Q: The target is a response regulator receiver domain-containing protein from Haloferacales.

Target sequence: MTEGDALILAVASRSRNLELMTKLLDEAGYRVLTADDIDEFDELLQEADGVSLTVLDIDGFTGEIWDRCERLQSLDVPILVLAKRLSSEVRQKALSLGARQLLEKPVRKGELRQSVQSLVAVQRPSE

Starting minibinder: MRITIRSVRRNGRRRKQVRIRRRGEPARWVWISLRQYLELYELLRRRGRLYYYGGELRIEVEVEA

Folding the sequences together gives this model.
Amino acid sequence: MTEGDALILAVASRSRNLELMTKLLDEAGYRVLTADDIDEFDELLQEADGVSLTVLDIDGFTGEIWDRCERLQSLDVPILVLAKRLSSEVRQKALSLGARQLLEKPVRKGELRQSVQSLVAVQRPSE
Amino acid sequence: MRITIRSVRRNGRRRKQVRIRRRGEPARWVWISLRQYLELYELLRRRGRLYYYGGELRIEVEVEA
């Protein structure tokens, strides 16, 4: 069984956006763990093993979110950043902390699915 | 029987619960740790369905019993 091998951490401060991401990732066959606040995010980083990718919607979080990107980088976990506005400051900060891709919202479902697939593809070469 | 896990916000914190419903018996939600939730998620994810009810994430499976 190849479906559901990749574990995705979906993080967003707005519950509706998190719900949409979670449904899309689940429908695509991924294992999905969710966090809608920093404390939950921290708990998942401590307890979950084998996270293949974090999809991180930064809108609505304070600057503390960047500390979590730094932690993900130290754990060698790829990061896909979603933001309503990708200013040069946000872009530079995210890339310096190891973000592998940045997408400006609104993001089409196909674009999000393709980006996630691309970022986890190293674990699924036979696709 | 039906096993459901959910993630709920209570008193500003995200917490986890499981409910086990057997035929003819009342069922209630029981608080569980994040570790217990992750273990149950792994058991349930392939045979169950993920859905939202009232904004709450749930994973649920029907098991013959």
């Amino acid at each position: 069984m190849t479906e559901g091998d990749a574990l995705i951490l979906a993080v967003a401060s707005r519950s509706r956006n998190l719900e949409l991401m979670t449904k899309l990732l689940d429908e695509a066959g991924y294992r999905v763990l969710t966090a809608d606040d920093i404390d939950e995010f921290d708990e998942l980083l401590q307890e979950a093993d084998g996270v293949s990718l974090t999809v991180l919607d930064i809108d609505g979080f304070t600057g503390e979110i960047w500390d979590r990107c730094e932690r993900l980088q130290s754990l060698d976990v790829p990061i896909l950043v979603l933001a309503k506005r990708l200013s040069s400051e946000v872009r530079q900060k995210a890339l310096s902390l190891g973000a592998r891709q940045l997408l400006e919202k609104p993001v089409r479902k196909g674009e999000l699915r393709q980006s996630v697939q691309s970022l986890v593809a190293v674990q699924r070469p036979s696709e | 029987m039906r096993i459901t896990i959910r993630s709920v916000r209570r008193n500003g914190r995200r917490r986890k619960q499981v409910r086990i419903r057997r035929r003819g018996e009342p069922a209630r939600w029981v608080w569980i740790s994040l570790r217990q939730y992750l273990e149950l998620y792994e058991l349930l994810r392939r045979r169950g369905r993920l859905y939202y009810y009232g904004g709450e994430l749930r994973i649920e499976v029907e098991v013959e019993a």

A: All structures and outcomes here are computed predictions, untested by experiment.

Q: What does L38->H/L57->Y do to the binder?

A: It ranks far lower than the start. Binder L38 originally rests against target L33 and E47, while L57 only grazes the target. The variant has no reliable placement, perhaps because polar histidine suits the L33 surface poorly, though the bulky tyrosine could also matter.

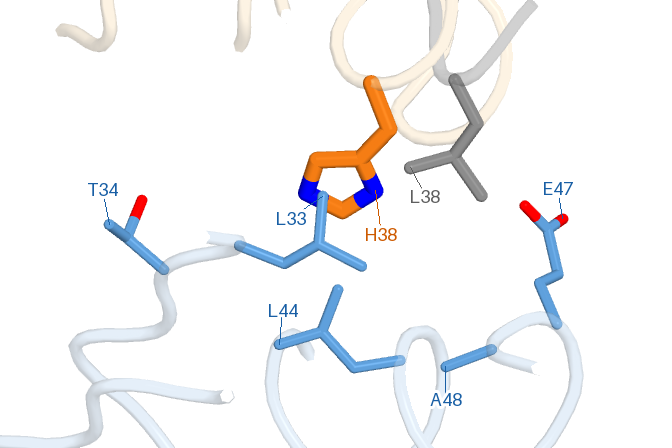
L38->H near target L33, E47 and A48, with the old side chain gray, the new one orange and target residues blue. The close-ups each come from a single predicted structure, whose polar contacts are dashed; the discussion ignores those that don't recur across predictions.

Q: And R10->H/Y41->F?

A: That pair is predicted to bind better and becomes the working design. Binder position 10 has no steady contact either way. On the binder's helix, F41 gives up tyrosine's hydrogen bond to the target V32 backbone, keeps packing on R31 and L33, and adds L7 and V32. Binder L38 also gains target A48. The patch plausibly prefers a wholly nonpolar ring, but neither substitution is tested alone.

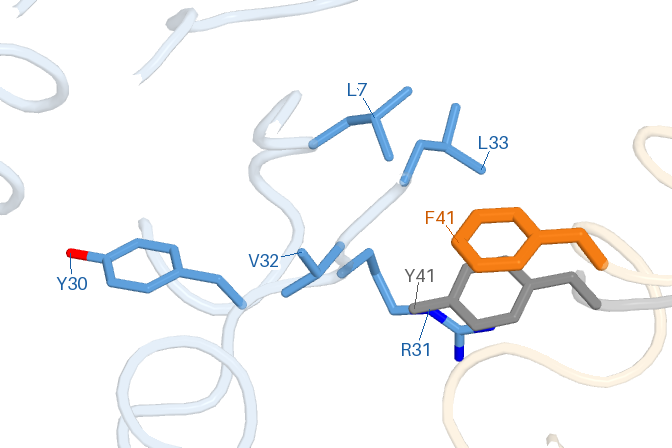
Y41->F among target L7, R31, V32 and L33.

Q: How does L34->A/R45->G fare?

A: It ranks far below the working design, with no dependable bound arrangement. Binder L34 had packed on target E43, L44 and E47, and binder R45 had contacted target D5 and R31. Both replacements remove most of a side chain, and glycine may also loosen the helix.

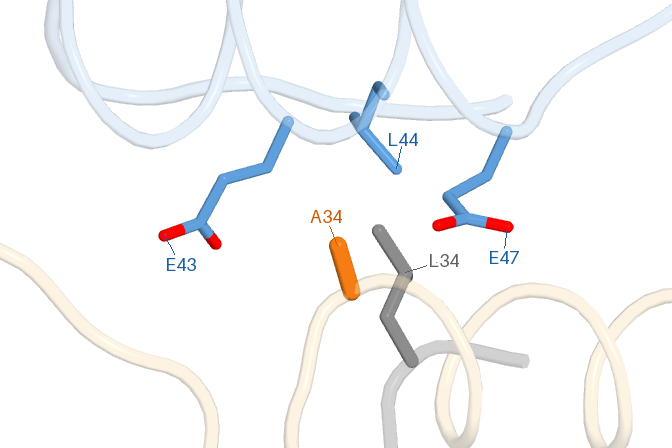
L34->A beside target E43, L44 and E47.

Q: What about R46->H/L57->S?

A: Predicted binding is much worse. Binder R46 had a salt bridge to target D5; histidine merely brushes that loop, and binder R45 loses its D5 bridge too. Position 57 hardly touches the target before or after, so any cost from serine may lie in the binder's own fold.

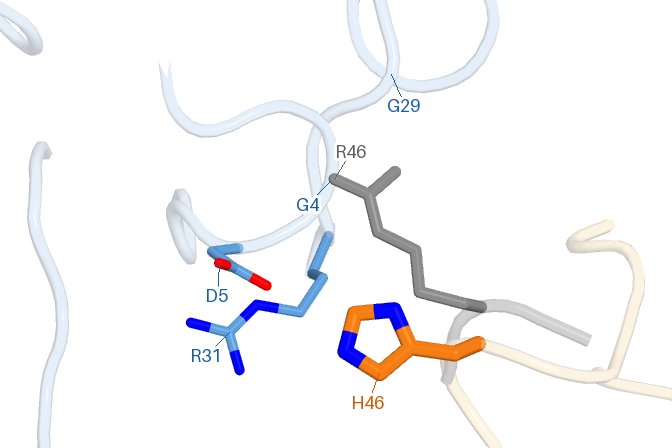
R46->H near target G4, D5 and R31.

Q: Where does R14->Q/Y52->L rank?

A: Far lower, and the complex becomes uncertain. Binder R14 had formed a salt bridge with target D36, while binder Y52 lay against target helix residues E19, T22 and K23. Losing the charge, the broad ring or both could be responsible.

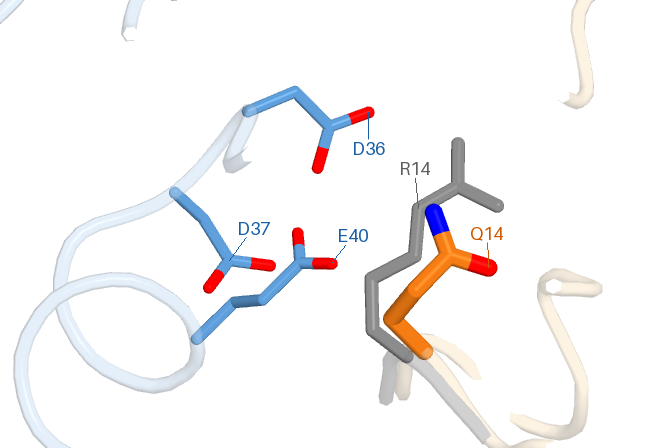
R14->Q, overlaid on the earlier design's pose, near target D36, D37 and E40.

Q: What happens with F41->S/R46->E?

A: The variant is predicted to bind much worse and cannot be placed confidently. Serine is probably too small and polar to cover target L7, V32 and L33, and glutamate puts a negative charge where arginine had paired with target D5.

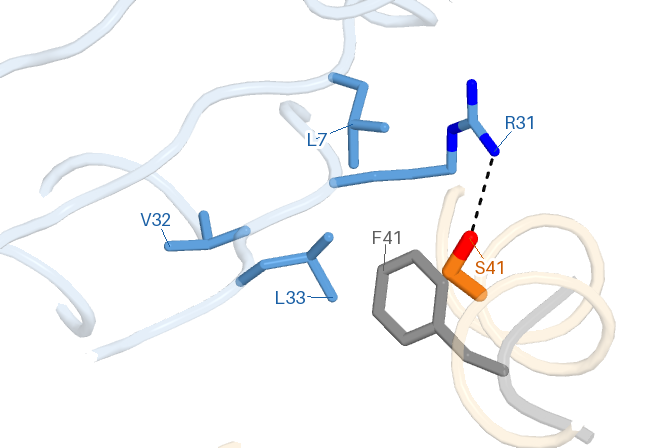
F41->S facing target L7, R31, V32 and L33.

Q: Suppose the step is R45->Y/R46->Y?

A: It ranks higher, and both substitutions carry forward. Binder R45 had bridged to target D5 but sat near the like-charged R31. Y45 packs on target R31 and hydrogen-bonds to D26 and the Y30 and V32 backbone. Binder Y46 trades a salt bridge with target D5 for hydrogen bonds to G4 and D5, plus packing on D5 and R31. Less repulsion and new hydrogen bonds may together outweigh the lost bridges.

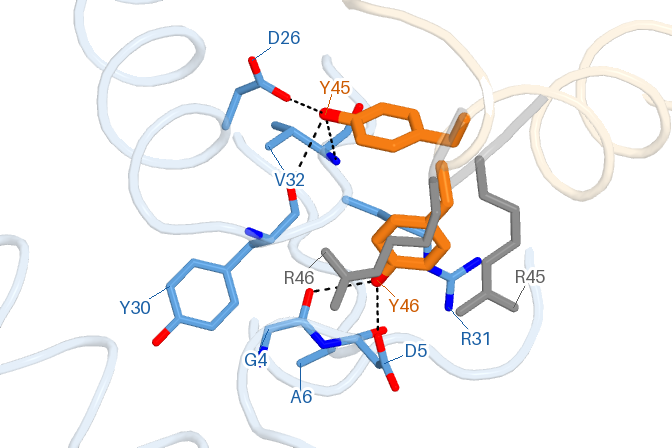
R45->Y/R46->Y around target D5, D26, Y30, R31 and V32.

Q: What does Y46->R/Y52->K give?

A: A much lower ranking. Binder R46 regains its bridge to target D5, and binder K52 forms one with target E19. However, position 52 stops packing on target T22 and K23, and binder L50 also leaves T22. Salt bridges here seem a poor exchange for packing.

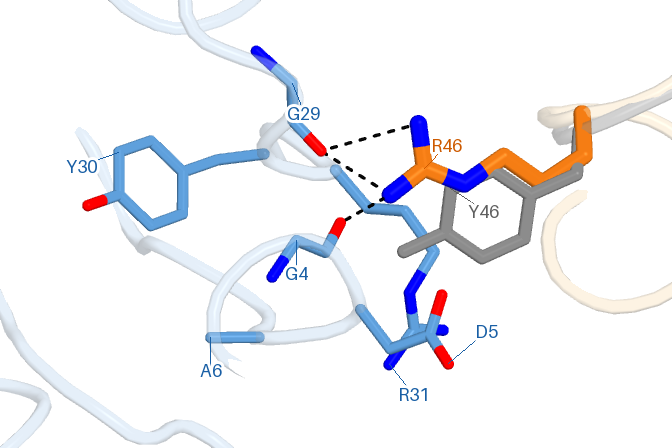
Y46->R near target G4, D5, G29 and R31.

Q: And K16->E/L38->M?

A: Expected binding is far worse, with no trustworthy pose. Binder K16 had paired with target E40, which glutamate would likely repel. Flexible methionine might also fit target L33, E47 and A48 less neatly than leucine.

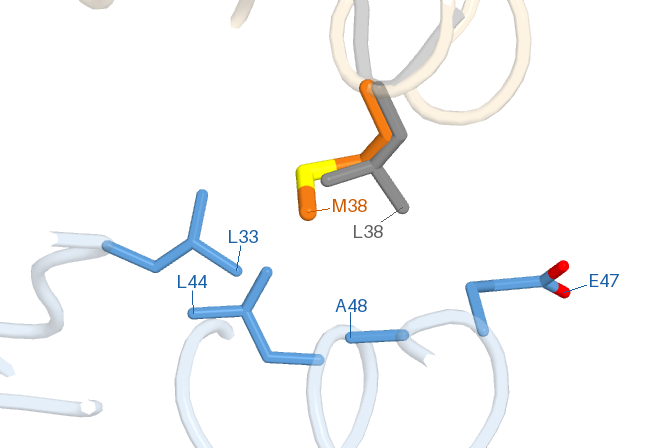
L38->M, overlaid on the earlier design's pose, beside target L33, E47 and A48.

Q: How about Y45->Q/Y52->F?

A: This step ranks lower. Binder Q45 packs on and hydrogen-bonds to target R31, but lacks tyrosine's bonds to target D26, Y30 and V32; binder Y46 also loses its R31 packing. F52 keeps the same packing partners as Y52, so position 45 looks the likelier cause.

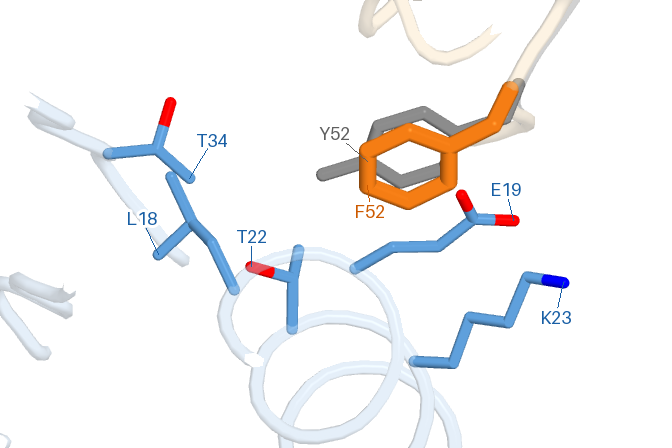
Y52->F against target E19, T22 and K23.

Q: What comes of L34->P/Y52->S?

A: It is predicted to bind far worse, and no clear binding mode emerges. Proline may distort the binder helix where leucine met target E43, L44 and E47, while serine offers little to replace the ring against target E19, T22 and K23.

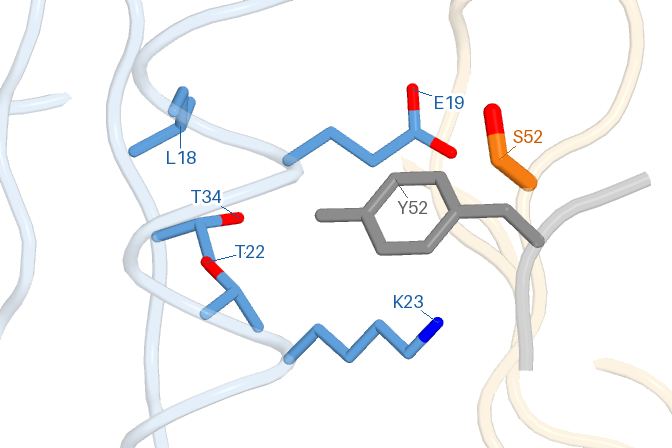
Y52->S near target E19, T22 and K23.

Q: How does R14->H/K16->R compare?

A: It falls far below the working design. Binder H14 makes hydrogen bonds to target D36 and E40 where arginine made salt bridges, and position 16 shifts its bridge from target E40 to E43. Binder Y46 also loses a bond to the target D5 backbone. The acidic patch appears to need well-placed positive charges.

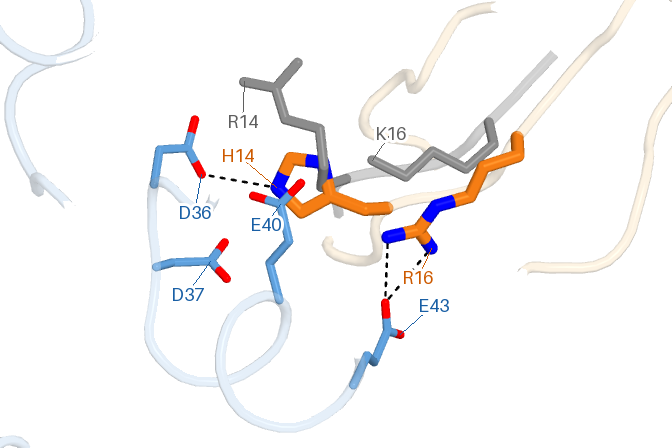
R14->H/K16->R facing target D36, D37, E40 and E43.

Q: And R14->K/L57->R?

A: That also ranks far lower. Binder K14 keeps the bridge to target D36 but not E40. Binder R57 gains a bridge to target D26, a backbone bond to V32 and packing on T22 and V32. Meanwhile, binder Y46 loses contacts with target D5, and binder L50 with target T22, so the new contacts may come at the expense of established ones.

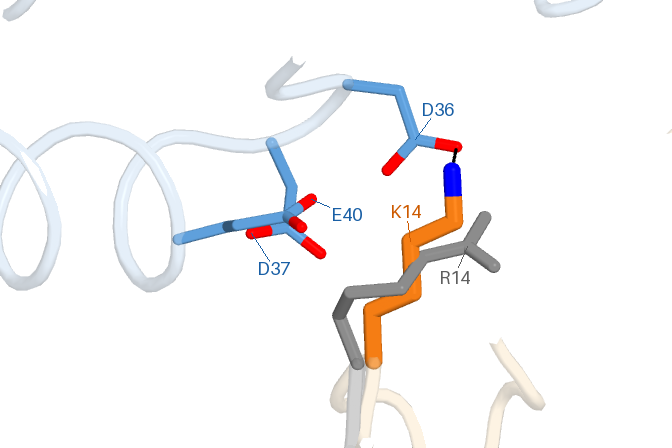
R14->K beside target D36, D37 and E40.

Q: What is the result of R35->H/F41->Y?

A: Modelled binding is much worse, without a credible placement. Binder R35 had bridged to target E47, and tyrosine returns a hydroxyl to the patch around target L7 and L33. The starting design held a pose with Y41, which suggests that R35->H contributes, although the surrounding sequence now differs.

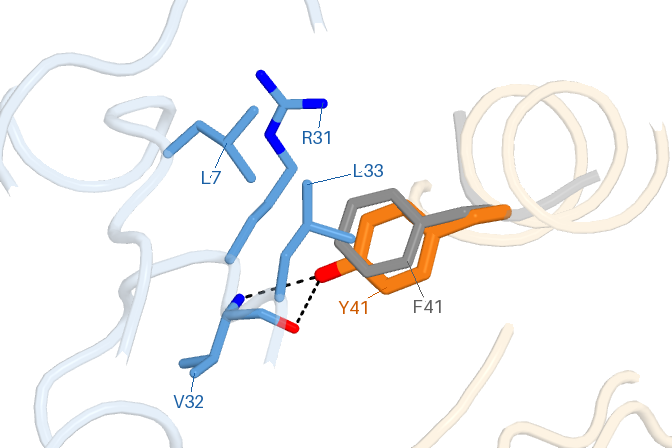
F41->Y among target L7, R31, V32 and L33.

Q: What about Y46->N/Y52->F?

A: This pair ranks higher and becomes the working design. Binder N46 keeps only the packing on target R31, dropping the bonds to G4 and D5, while binder F52 still covers target E19, T22 and K23. These contacts do not explain the gain. It does strengthen the suspicion that Y45->Q was the costly half of the earlier step with F52.

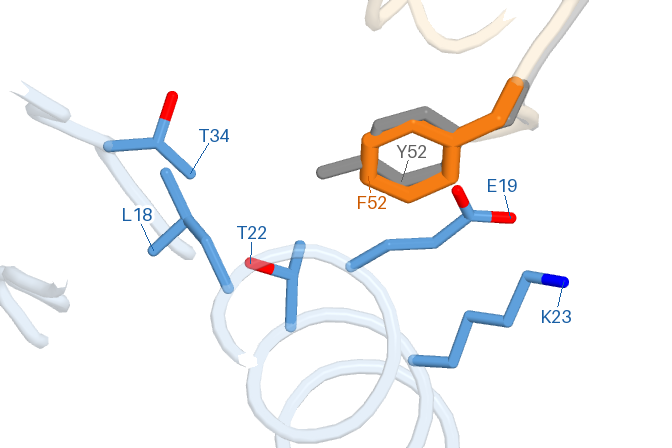
Y52->F alongside target L18, E19, T22 and K23.

Q: How does L38->S/L50->F do?

A: It ranks much lower, leaving the binder's position unresolved. Serine probably cannot replace leucine's packing on target L33, E47 and A48, and phenylalanine may crowd the spot where binder L50 met target T22.

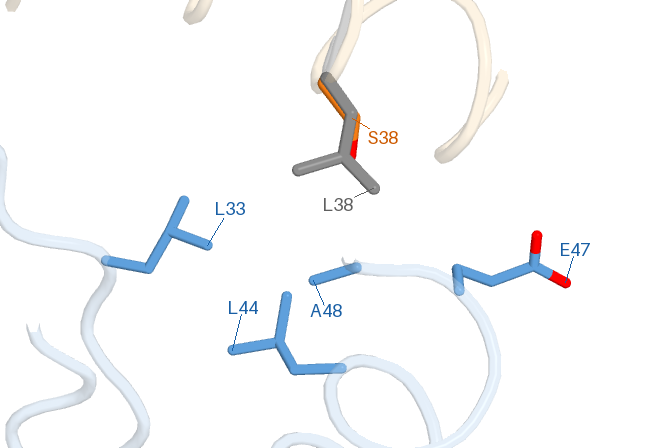
L38->S, overlaid on the earlier design's pose, near target L33, E47 and A48.

Q: Which design is best overall?

A: The one carrying R10->H/Y41->F/R45->Y/R46->N/Y52->F. It is predicted to bind far better than the start, with a confidently modelled interface.

Its sequence: MRITIRSVRHNGRRRKQVRIRRRGEPARWVWISLRQYLELFELLYNRGRLYFYGGELRIEVEVEA

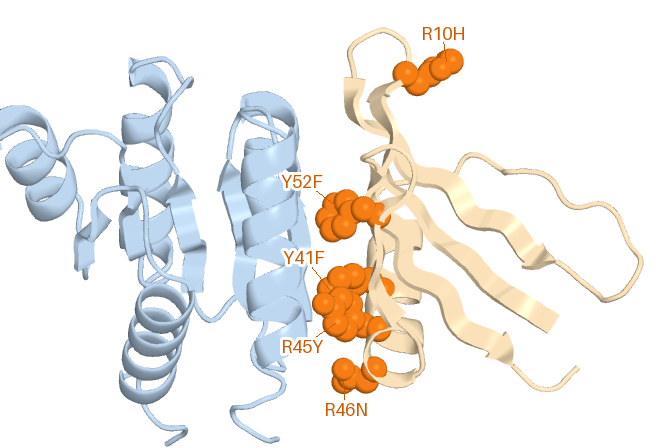
The final complex, with the target pale blue, the binder pale orange and side chains that differ from the start as orange spheres.

Q: So what does this target want from a binder?

A: The predictions favor a nonpolar helix face, with binder L34, L38 and F41 covering the target surface around L7, L33, L44 and A48. They also favor positive charges at binder R9, R14 and K16, opposite target D36, D37 and E40. Around target R31, they favor neutral residues at binder 45 and 46, beside the salt bridge from binder E42: a hydrogen-bonding tyrosine at 45, with asparagine sufficient at 46. An aromatic ring at binder 52, supported by L50, suits the target helix around T22.

They disfavor small or polar replacements on the nonpolar face, glycine or proline in the helix, disturbed charge pairs at target E40, and loss of the ring at 52. Every step replacing binder L57 also ranks far lower, despite its light contact. Because the substitutions come in pairs, and binder R9 and E42 never vary, these single-position preferences remain inferences.